# A minibinder against ribosome-binding factor A

The target was ribosome-binding factor A from Fervidobacterium nodosum, and the starting design was a 75-residue minibinder.

Target sequence: MKQEYKLKMLESEIRKVLSEALMEMKDPNIDPMKSLITISRVEVSKDKRYADVYVSVLGDEAKRKDVVNYFEQKKGYFRTYVAKNIRMYTAPELRFKEDKGIEATVRIGQLLDSIKESQKGDDNK

Starting design: RREKLKKFKKLAKKAAKSGSLAEAKKAVESMADPDNHFYMYKRGDIFAVALVNKDNNPVALNAISKGGLLSIRVQ

Folding the sequences together gives this model.
Amino acid sequence: MKQEYKLKMLESEIRKVLSEALMEMKDPNIDPMKSLITISRVEVSKDKRYADVYVSVLGDEAKRKDVVNYFEQKKGYFRTYVAKNIRMYTAPELRFKEDKGIEATVRIGQLLDSIKESQKGDDNK
Amino acid sequence: RREKLKKFKKLAKKAAKSGSLAEAKKAVESMADPDNHFYMYKRGDIFAVALVNKDNNPVALNAISKGGLLSIRVQ
């Protein structure tokens, strides 16, 4: 198994576990915003000491920055959750970053437009 | 491949009945490969969870609106 494929599988697993950790977190400061947040991707360093965690947030820039800052304040909780739920020698240090997804967002909007056109055709027949 | 699409459609129907963005995320996740990225998108009263490849092209989308659930798969 090549190291890059093994690393990508770990990154995907960490992303899933962090998403679960967010859903299970009970904190009034984040609870109303959970539906607006998704863990977009995780990038683990080759030595597995660090994991860059990219978050996508629906909202203006101030809200997106507040969410990233909140994740940084709670990174101990998230790291502990990763350590408990993934078999690994040492959980990586987490570094939370915003994923603006500008190019992806344009393409998603274009896809939604094409869906509406297709759905109109399908609904008629 | 066909089983993934059947699972996606089943999960997307479940998300539509519940109106749950969390269930919409589950549906999109069933289509994910390890190097795919997840994005949330909002336009008007449409909320969508999208999966894109590393070239930022959408590969799956689950959208919720007042009038119903929009679900598609893009290859």

All interfaces were computer models, and the effects on binding were predicted from them, not measured.

The binder's first strand lay along a target strand, with Phe38 hydrogen-bonded backbone to backbone with target Ser40. Binder Tyr39 hydrogen-bonded to target Asp99, and binder Met40 rested against target Leu36, Ile37, Thr38 and Leu58. Binder Tyr41, Ala50, Pro58 and Leu61 covered a target helix bearing Ile108, Leu111 and Leu112. From the binder's second helix, Lys25 reached the target backbone and Glu29 formed a salt bridge with target Arg15.

Each trial modified the best design so far, the incumbent, and was judged against it.

## Trial 1. Positions 22, 38 and 56

Alanine 22 to glutamate, phenylalanine 38 to methionine and asparagine 56 to tyrosine were assessed together, and the predicted effect was beneficial. Glu22, in the second helix, met target Met23, where alanine had lacked a steady partner. Met38 kept the backbone bonds to target Ser40 but lay against Thr38 instead of Arg15. Loop residue Tyr56 stayed against target Glu103 and Ala104, without asparagine's hydrogen bond. All three replacements were carried forward, though none could be credited alone.

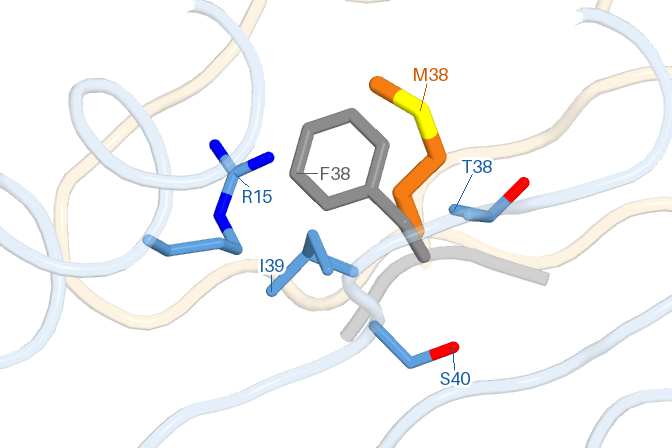
Phenylalanine 38 to methionine, with the old side chain gray, the new one orange and target Arg15, Thr38, Ile39 and Ser40 blue. Dashes in these pictures mark polar contacts in a single prediction; the discussion ignores those that don't recur across predictions.

## Trial 2. Positions 39, 50 and 52

The variant with tyrosine 39 to tryptophan, alanine 50 to glutamate and valine 52 to alanine was predicted to bind far worse. It could not be placed reliably on the target. Tryptophan removed the hydroxyl available to target Asp99, while glutamate put a charge where the second strand had touched hydrophobic target Ile108. Either might have been costly.

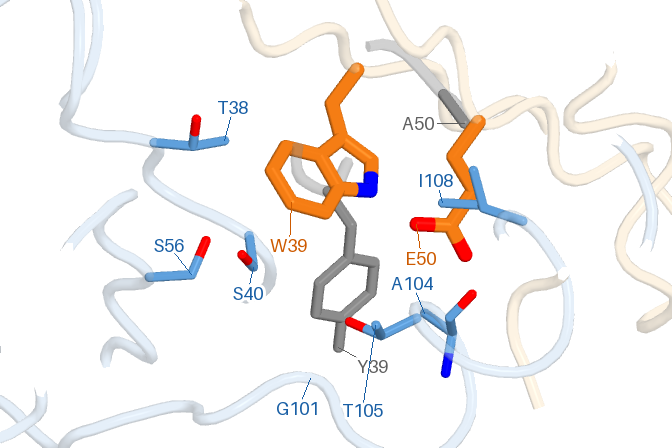
Tyrosine 39 to tryptophan and alanine 50 to glutamate, laid onto the incumbent's pose near target Ser40, Ala104 and Ile108.

## Trial 3. Position 61

Leucine 61 to glycine made the binder's expected affinity much lower. In the third strand, Leu61 had leaned on target Leu111, and without it no dependable binding arrangement emerged. Glycine probably sacrificed hydrophobic contact and may also have loosened the strand.

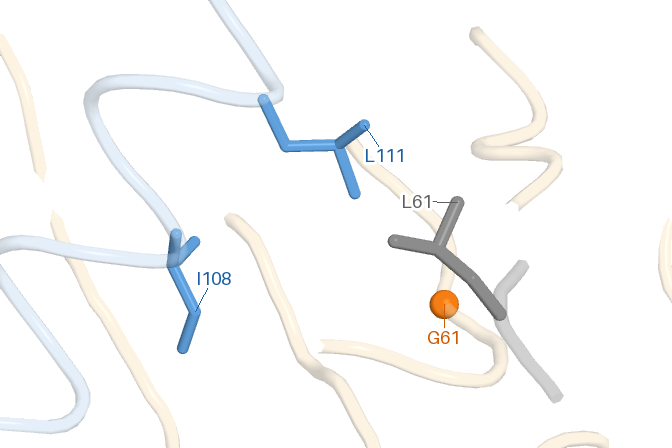
Leucine 61 to glycine beside target Ile108 and Leu111.

## Trial 4. Position 34

For proline 34 to aspartate, the computed verdict was detrimental. This loop proline had touched target Met9, whereas the aspartate's placement was uncertain. Proline's nonpolar ring or its rigidity may have helped just ahead of the first strand.

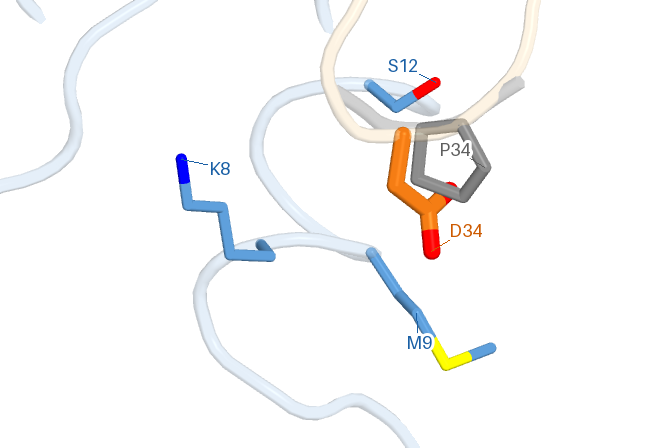
Proline 34 to aspartate near target Lys8, Met9 and Ser12.

## Trial 5. Positions 32, 57 and 58

With alanine 32 to aspartate, asparagine 57 to glutamine and proline 58 to aspartate, modelled binding was far worse. All lay in loops: Ala32 had grazed target Arg15 and Lys16, while Asn57 had hydrogen-bonded to target Arg107 and Pro58 had packed against it. Acids might seem suited to these basic neighbours, but no trustworthy complex resulted, and the responsible replacement remained unknown.

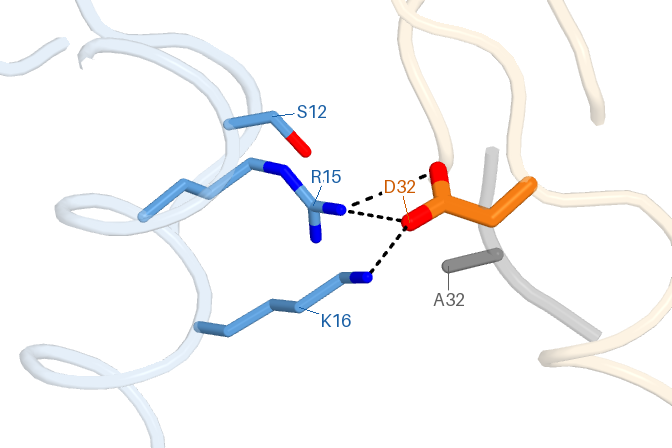
Alanine 32 to aspartate near target Ser12, Arg15 and Lys16.

## Trial 6. Position 37

Histidine 37 to tyrosine made the design a better binder in the prediction. Both rings lay against target Arg41 from the first strand, and binder Tyr39 now also reached target Ser56. The larger ring plausibly offered arginine a better packing surface. This variant became the incumbent.

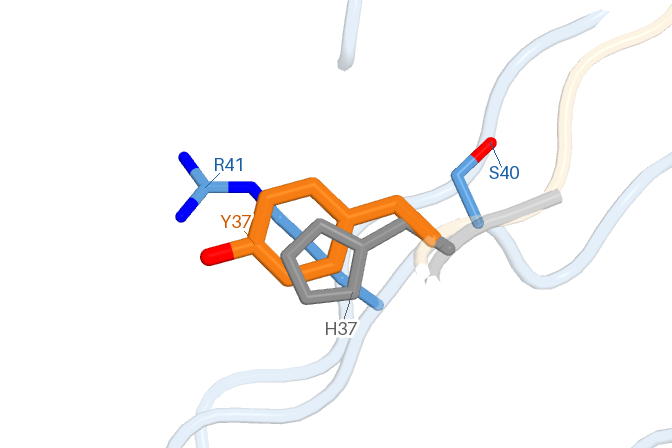
Histidine 37 to tyrosine beside target Ser40 and Arg41.

## Trial 7. Position 43

Arginine 43 to tyrosine was evaluated and predicted to be severely detrimental. In the first strand, Arg43 had formed a salt bridge with target Asp113, which tyrosine could not reproduce. That loss may have contributed, but the variant's structure was too uncertain to establish a cause.

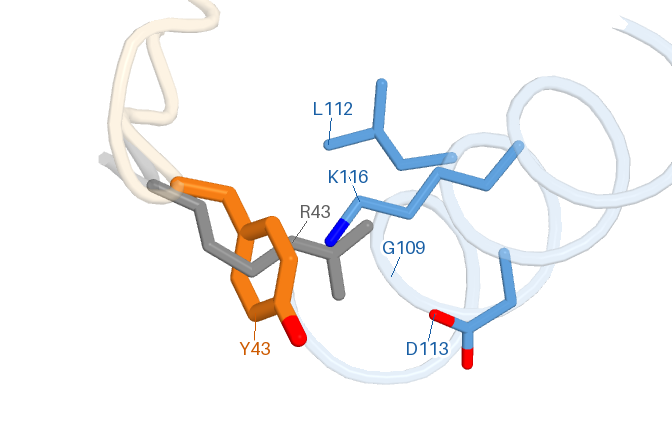
Arginine 43 to tyrosine near target Leu112, Asp113 and Lys116.

## Trial 8. Positions 34, 50 and 57

The variant combining proline 34 to serine, alanine 50 to valine and asparagine 57 to tyrosine was expected to bind much worse. Ser34 kept target Lys8 but lost Met9, Val50 still met target Ile108, and Tyr57 both hydrogen-bonded to and lay against target Arg107. New polar contacts appeared elsewhere, while binder Tyr41, Pro58 and Leu61 lost target Gly109, Arg107 and Leu112, respectively. The lost packing perhaps outweighed the gains.

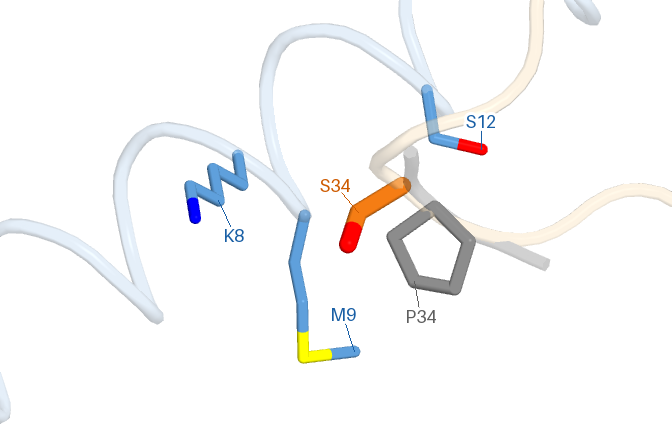
Proline 34 to serine near target Lys8, Met9 and Ser12.

## Trial 9. Position 40

Methionine 40 to leucine weakened predicted binding. Leucine retained this first-strand position's contacts with target Leu36, Ile37 and Leu58 and added Thr38, so the contacts did not explain the decline. Flexible, unbranched methionine may simply have fitted better.

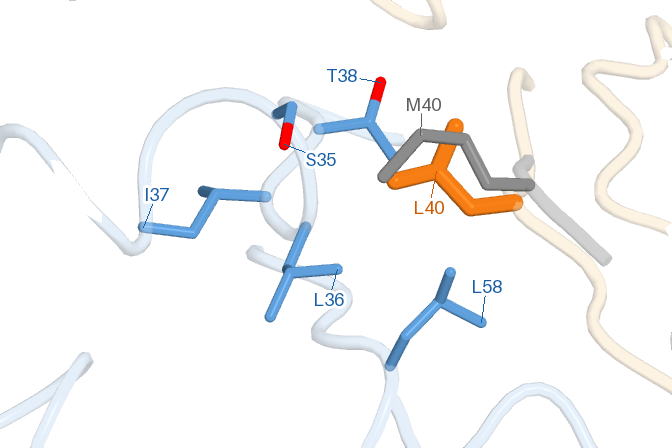
Methionine 40 to leucine among target Leu36, Ile37, Thr38 and Leu58.

## Trial 10. Position 25

The computed verdict on lysine 25 to glutamate was unfavorable. Lysine had hydrogen-bonded to the backbone of target Lys34 and Ile37, whereas glutamate only brushed Ile37 and Thr38. A carboxylate cannot donate hydrogen bonds to backbone carbonyls, which probably accounted for the loss.

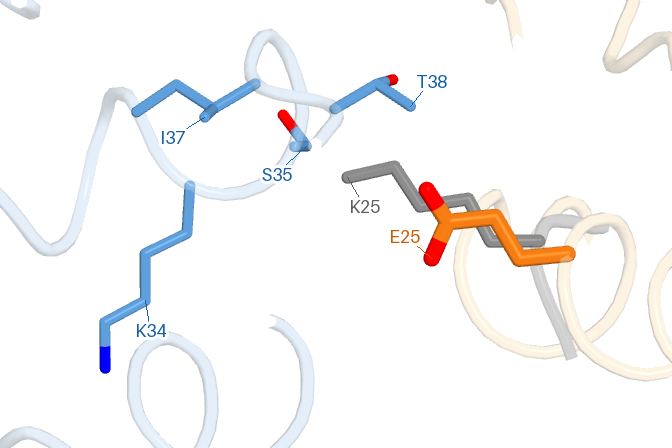
Lysine 25 to glutamate near target Lys34, Ser35, Ile37 and Thr38.

## Trial 11. Position 37

The tyrosine 37 to glutamate variant was predicted to bind far worse. Although glutamate might have paired with target Arg41, no reliable complex was found. Alongside trial 6, this suggested that the site valued an aromatic face over an opposite charge.

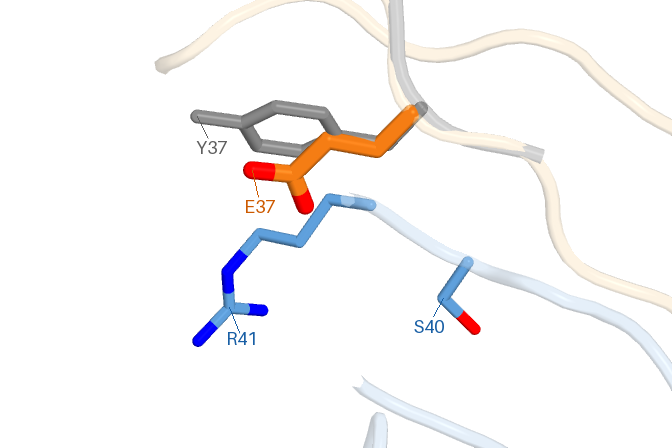
Tyrosine 37 to glutamate beside target Ser40 and Arg41.

## Trial 12. Positions 62 and 73

Asparagine 62 to valine with arginine 73 to tyrosine improved modelled binding. Position 62, in the third strand, had no lasting target contact before or after. In the fourth strand, Arg73 had by now touched target Leu111 and Ile115, and tyrosine kept only Leu111. The contacts left the gain unexplained, although both new residues generally suit strands. Both were carried forward.

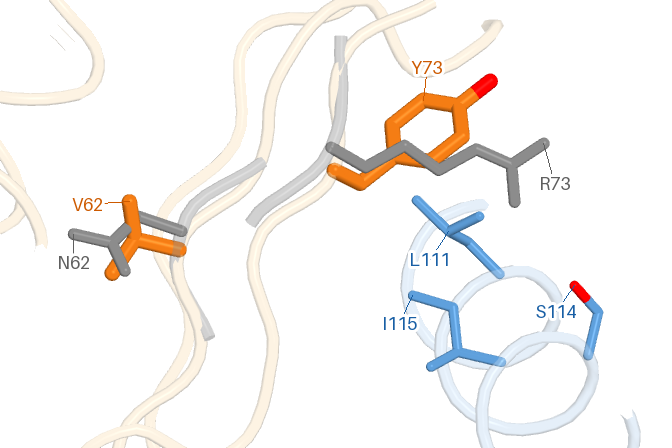
Arginine 73 to tyrosine and asparagine 62 to valine, with target Leu111, Ser114 and Ile115.

## Trial 13. Position 43

Arginine 43 to tyrosine was reassessed on the new incumbent, and the predicted effect was detrimental. This time neither residue held a steady contact with the target. The salt bridge of trial 7 was therefore unlikely to be arginine's whole contribution.

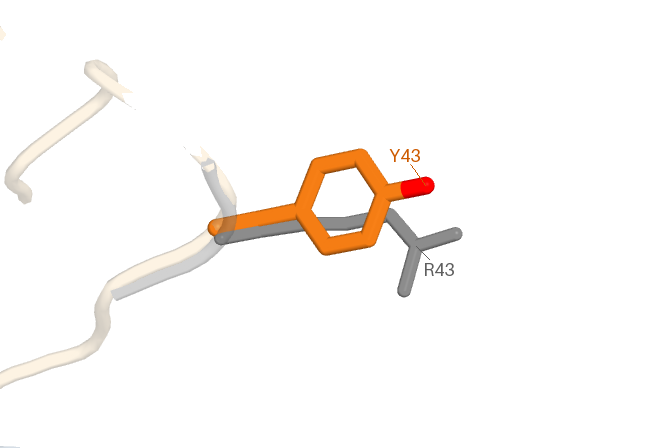
Arginine 43 to tyrosine, with no target residue close enough to be drawn.

## Trial 14. Positions 29, 38 and 39

The variant with glutamate 29 to tyrosine, methionine 38 to histidine and tyrosine 39 to histidine was expected to bind far worse. Tyr29 gave up the salt bridge to target Arg15, while His38 hydrogen-bonded to that arginine and preserved the backbone pairing. His39 kept only target Ala104, losing Ser40, Ser56, Gly101 and the hydrogen bond to Asp99. The losses at binder positions 29 and 39 were both plausible causes.

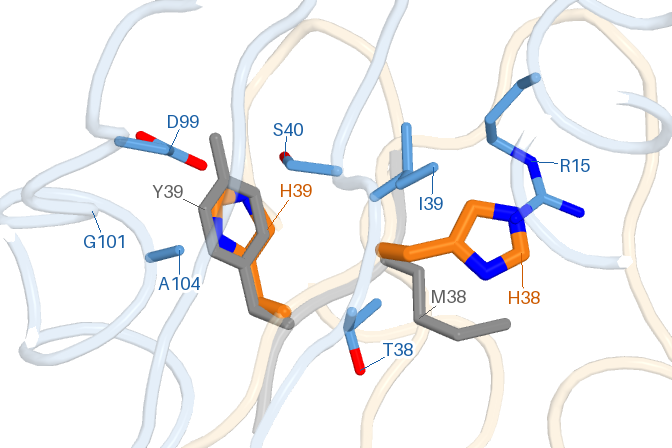
Tyrosine 39 to histidine and methionine 38 to histidine near target Arg15, Ser40, Asp99 and Ala104.

## Trial 15. Position 69

Leucine 69 to lysine left predicted binding about the same. The loop leucine had lacked a steady target partner, and lysine merely skimmed target Gln119. Binder Ser71 traded packing against target Ile115 for a hydrogen bond to Gln119. The position seemed peripheral, and the incumbent stood.

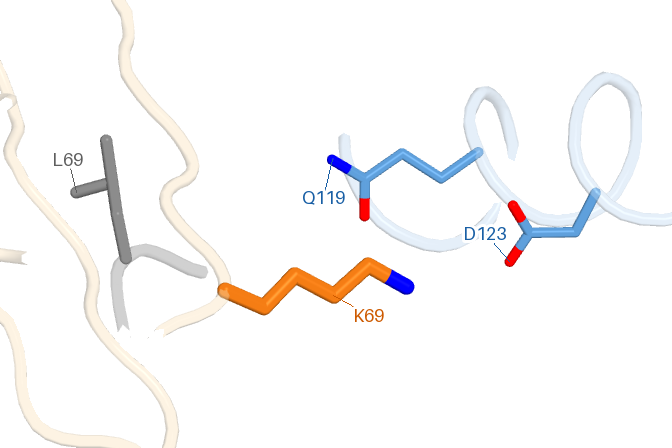
Leucine 69 to lysine near target Gln119 and Asp123.

## Trial 16. Position 22

Glutamate 22 to aspartate was computed to be largely inconsequential. The shorter acid lost target Met23 but stayed against Ser35 and gained a hydrogen bond to it, apparently an even exchange. Glu22 was retained.

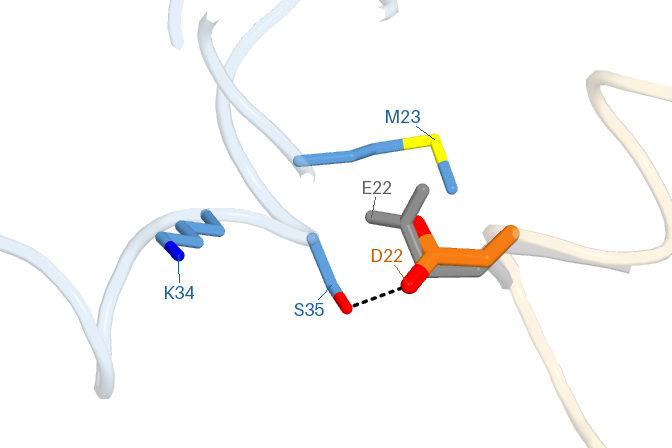
Glutamate 22 to aspartate near target Met23, Lys34 and Ser35.

## The final design and the target's preferences

The best design came from trial 12. It carried Glu22, Tyr37, Met38, Tyr56, Val62 and Tyr73, had a confidently modelled interface, and was predicted to bind far better than the start.

Final design: RREKLKKFKKLAKKAAKSGSLEEAKKAVESMADPDNYMYMYKRGDIFAVALVNKDYNPVALVAISKGGLLSIYVQ

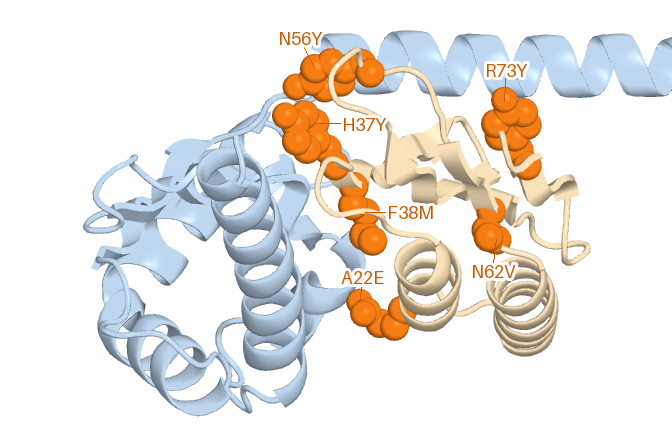
The whole final complex, with the target pale blue, the binder pale orange and side chains that differ from the start as orange spheres.

The predictions favored a first strand paired through residue 38 with target Ser40, presenting tyrosine at 37 to target Arg41, tyrosine at 39 to target Asp99, and methionine at 40 to the patch around target Leu58. They also favored keeping nonpolar cover on the target helix, supplied by binder Tyr41, Ala50, Pro58 and Leu61, although only Leu61 was tested alone. Around this core, the preferred binder had a hydrogen-bond donor at 25, proline at 34 and, for unclear reasons, arginine at 43. Support for Glu29 and Asn57, as for Tyr39, came only from combined replacements.

Binder position 22 accepted either acid, and 69 tolerated lysine. The predictions disfavored glycine at 61, leucine at 40, tyrosine at 43 and acids at 25, 34 or 37, even with basic target residues nearby.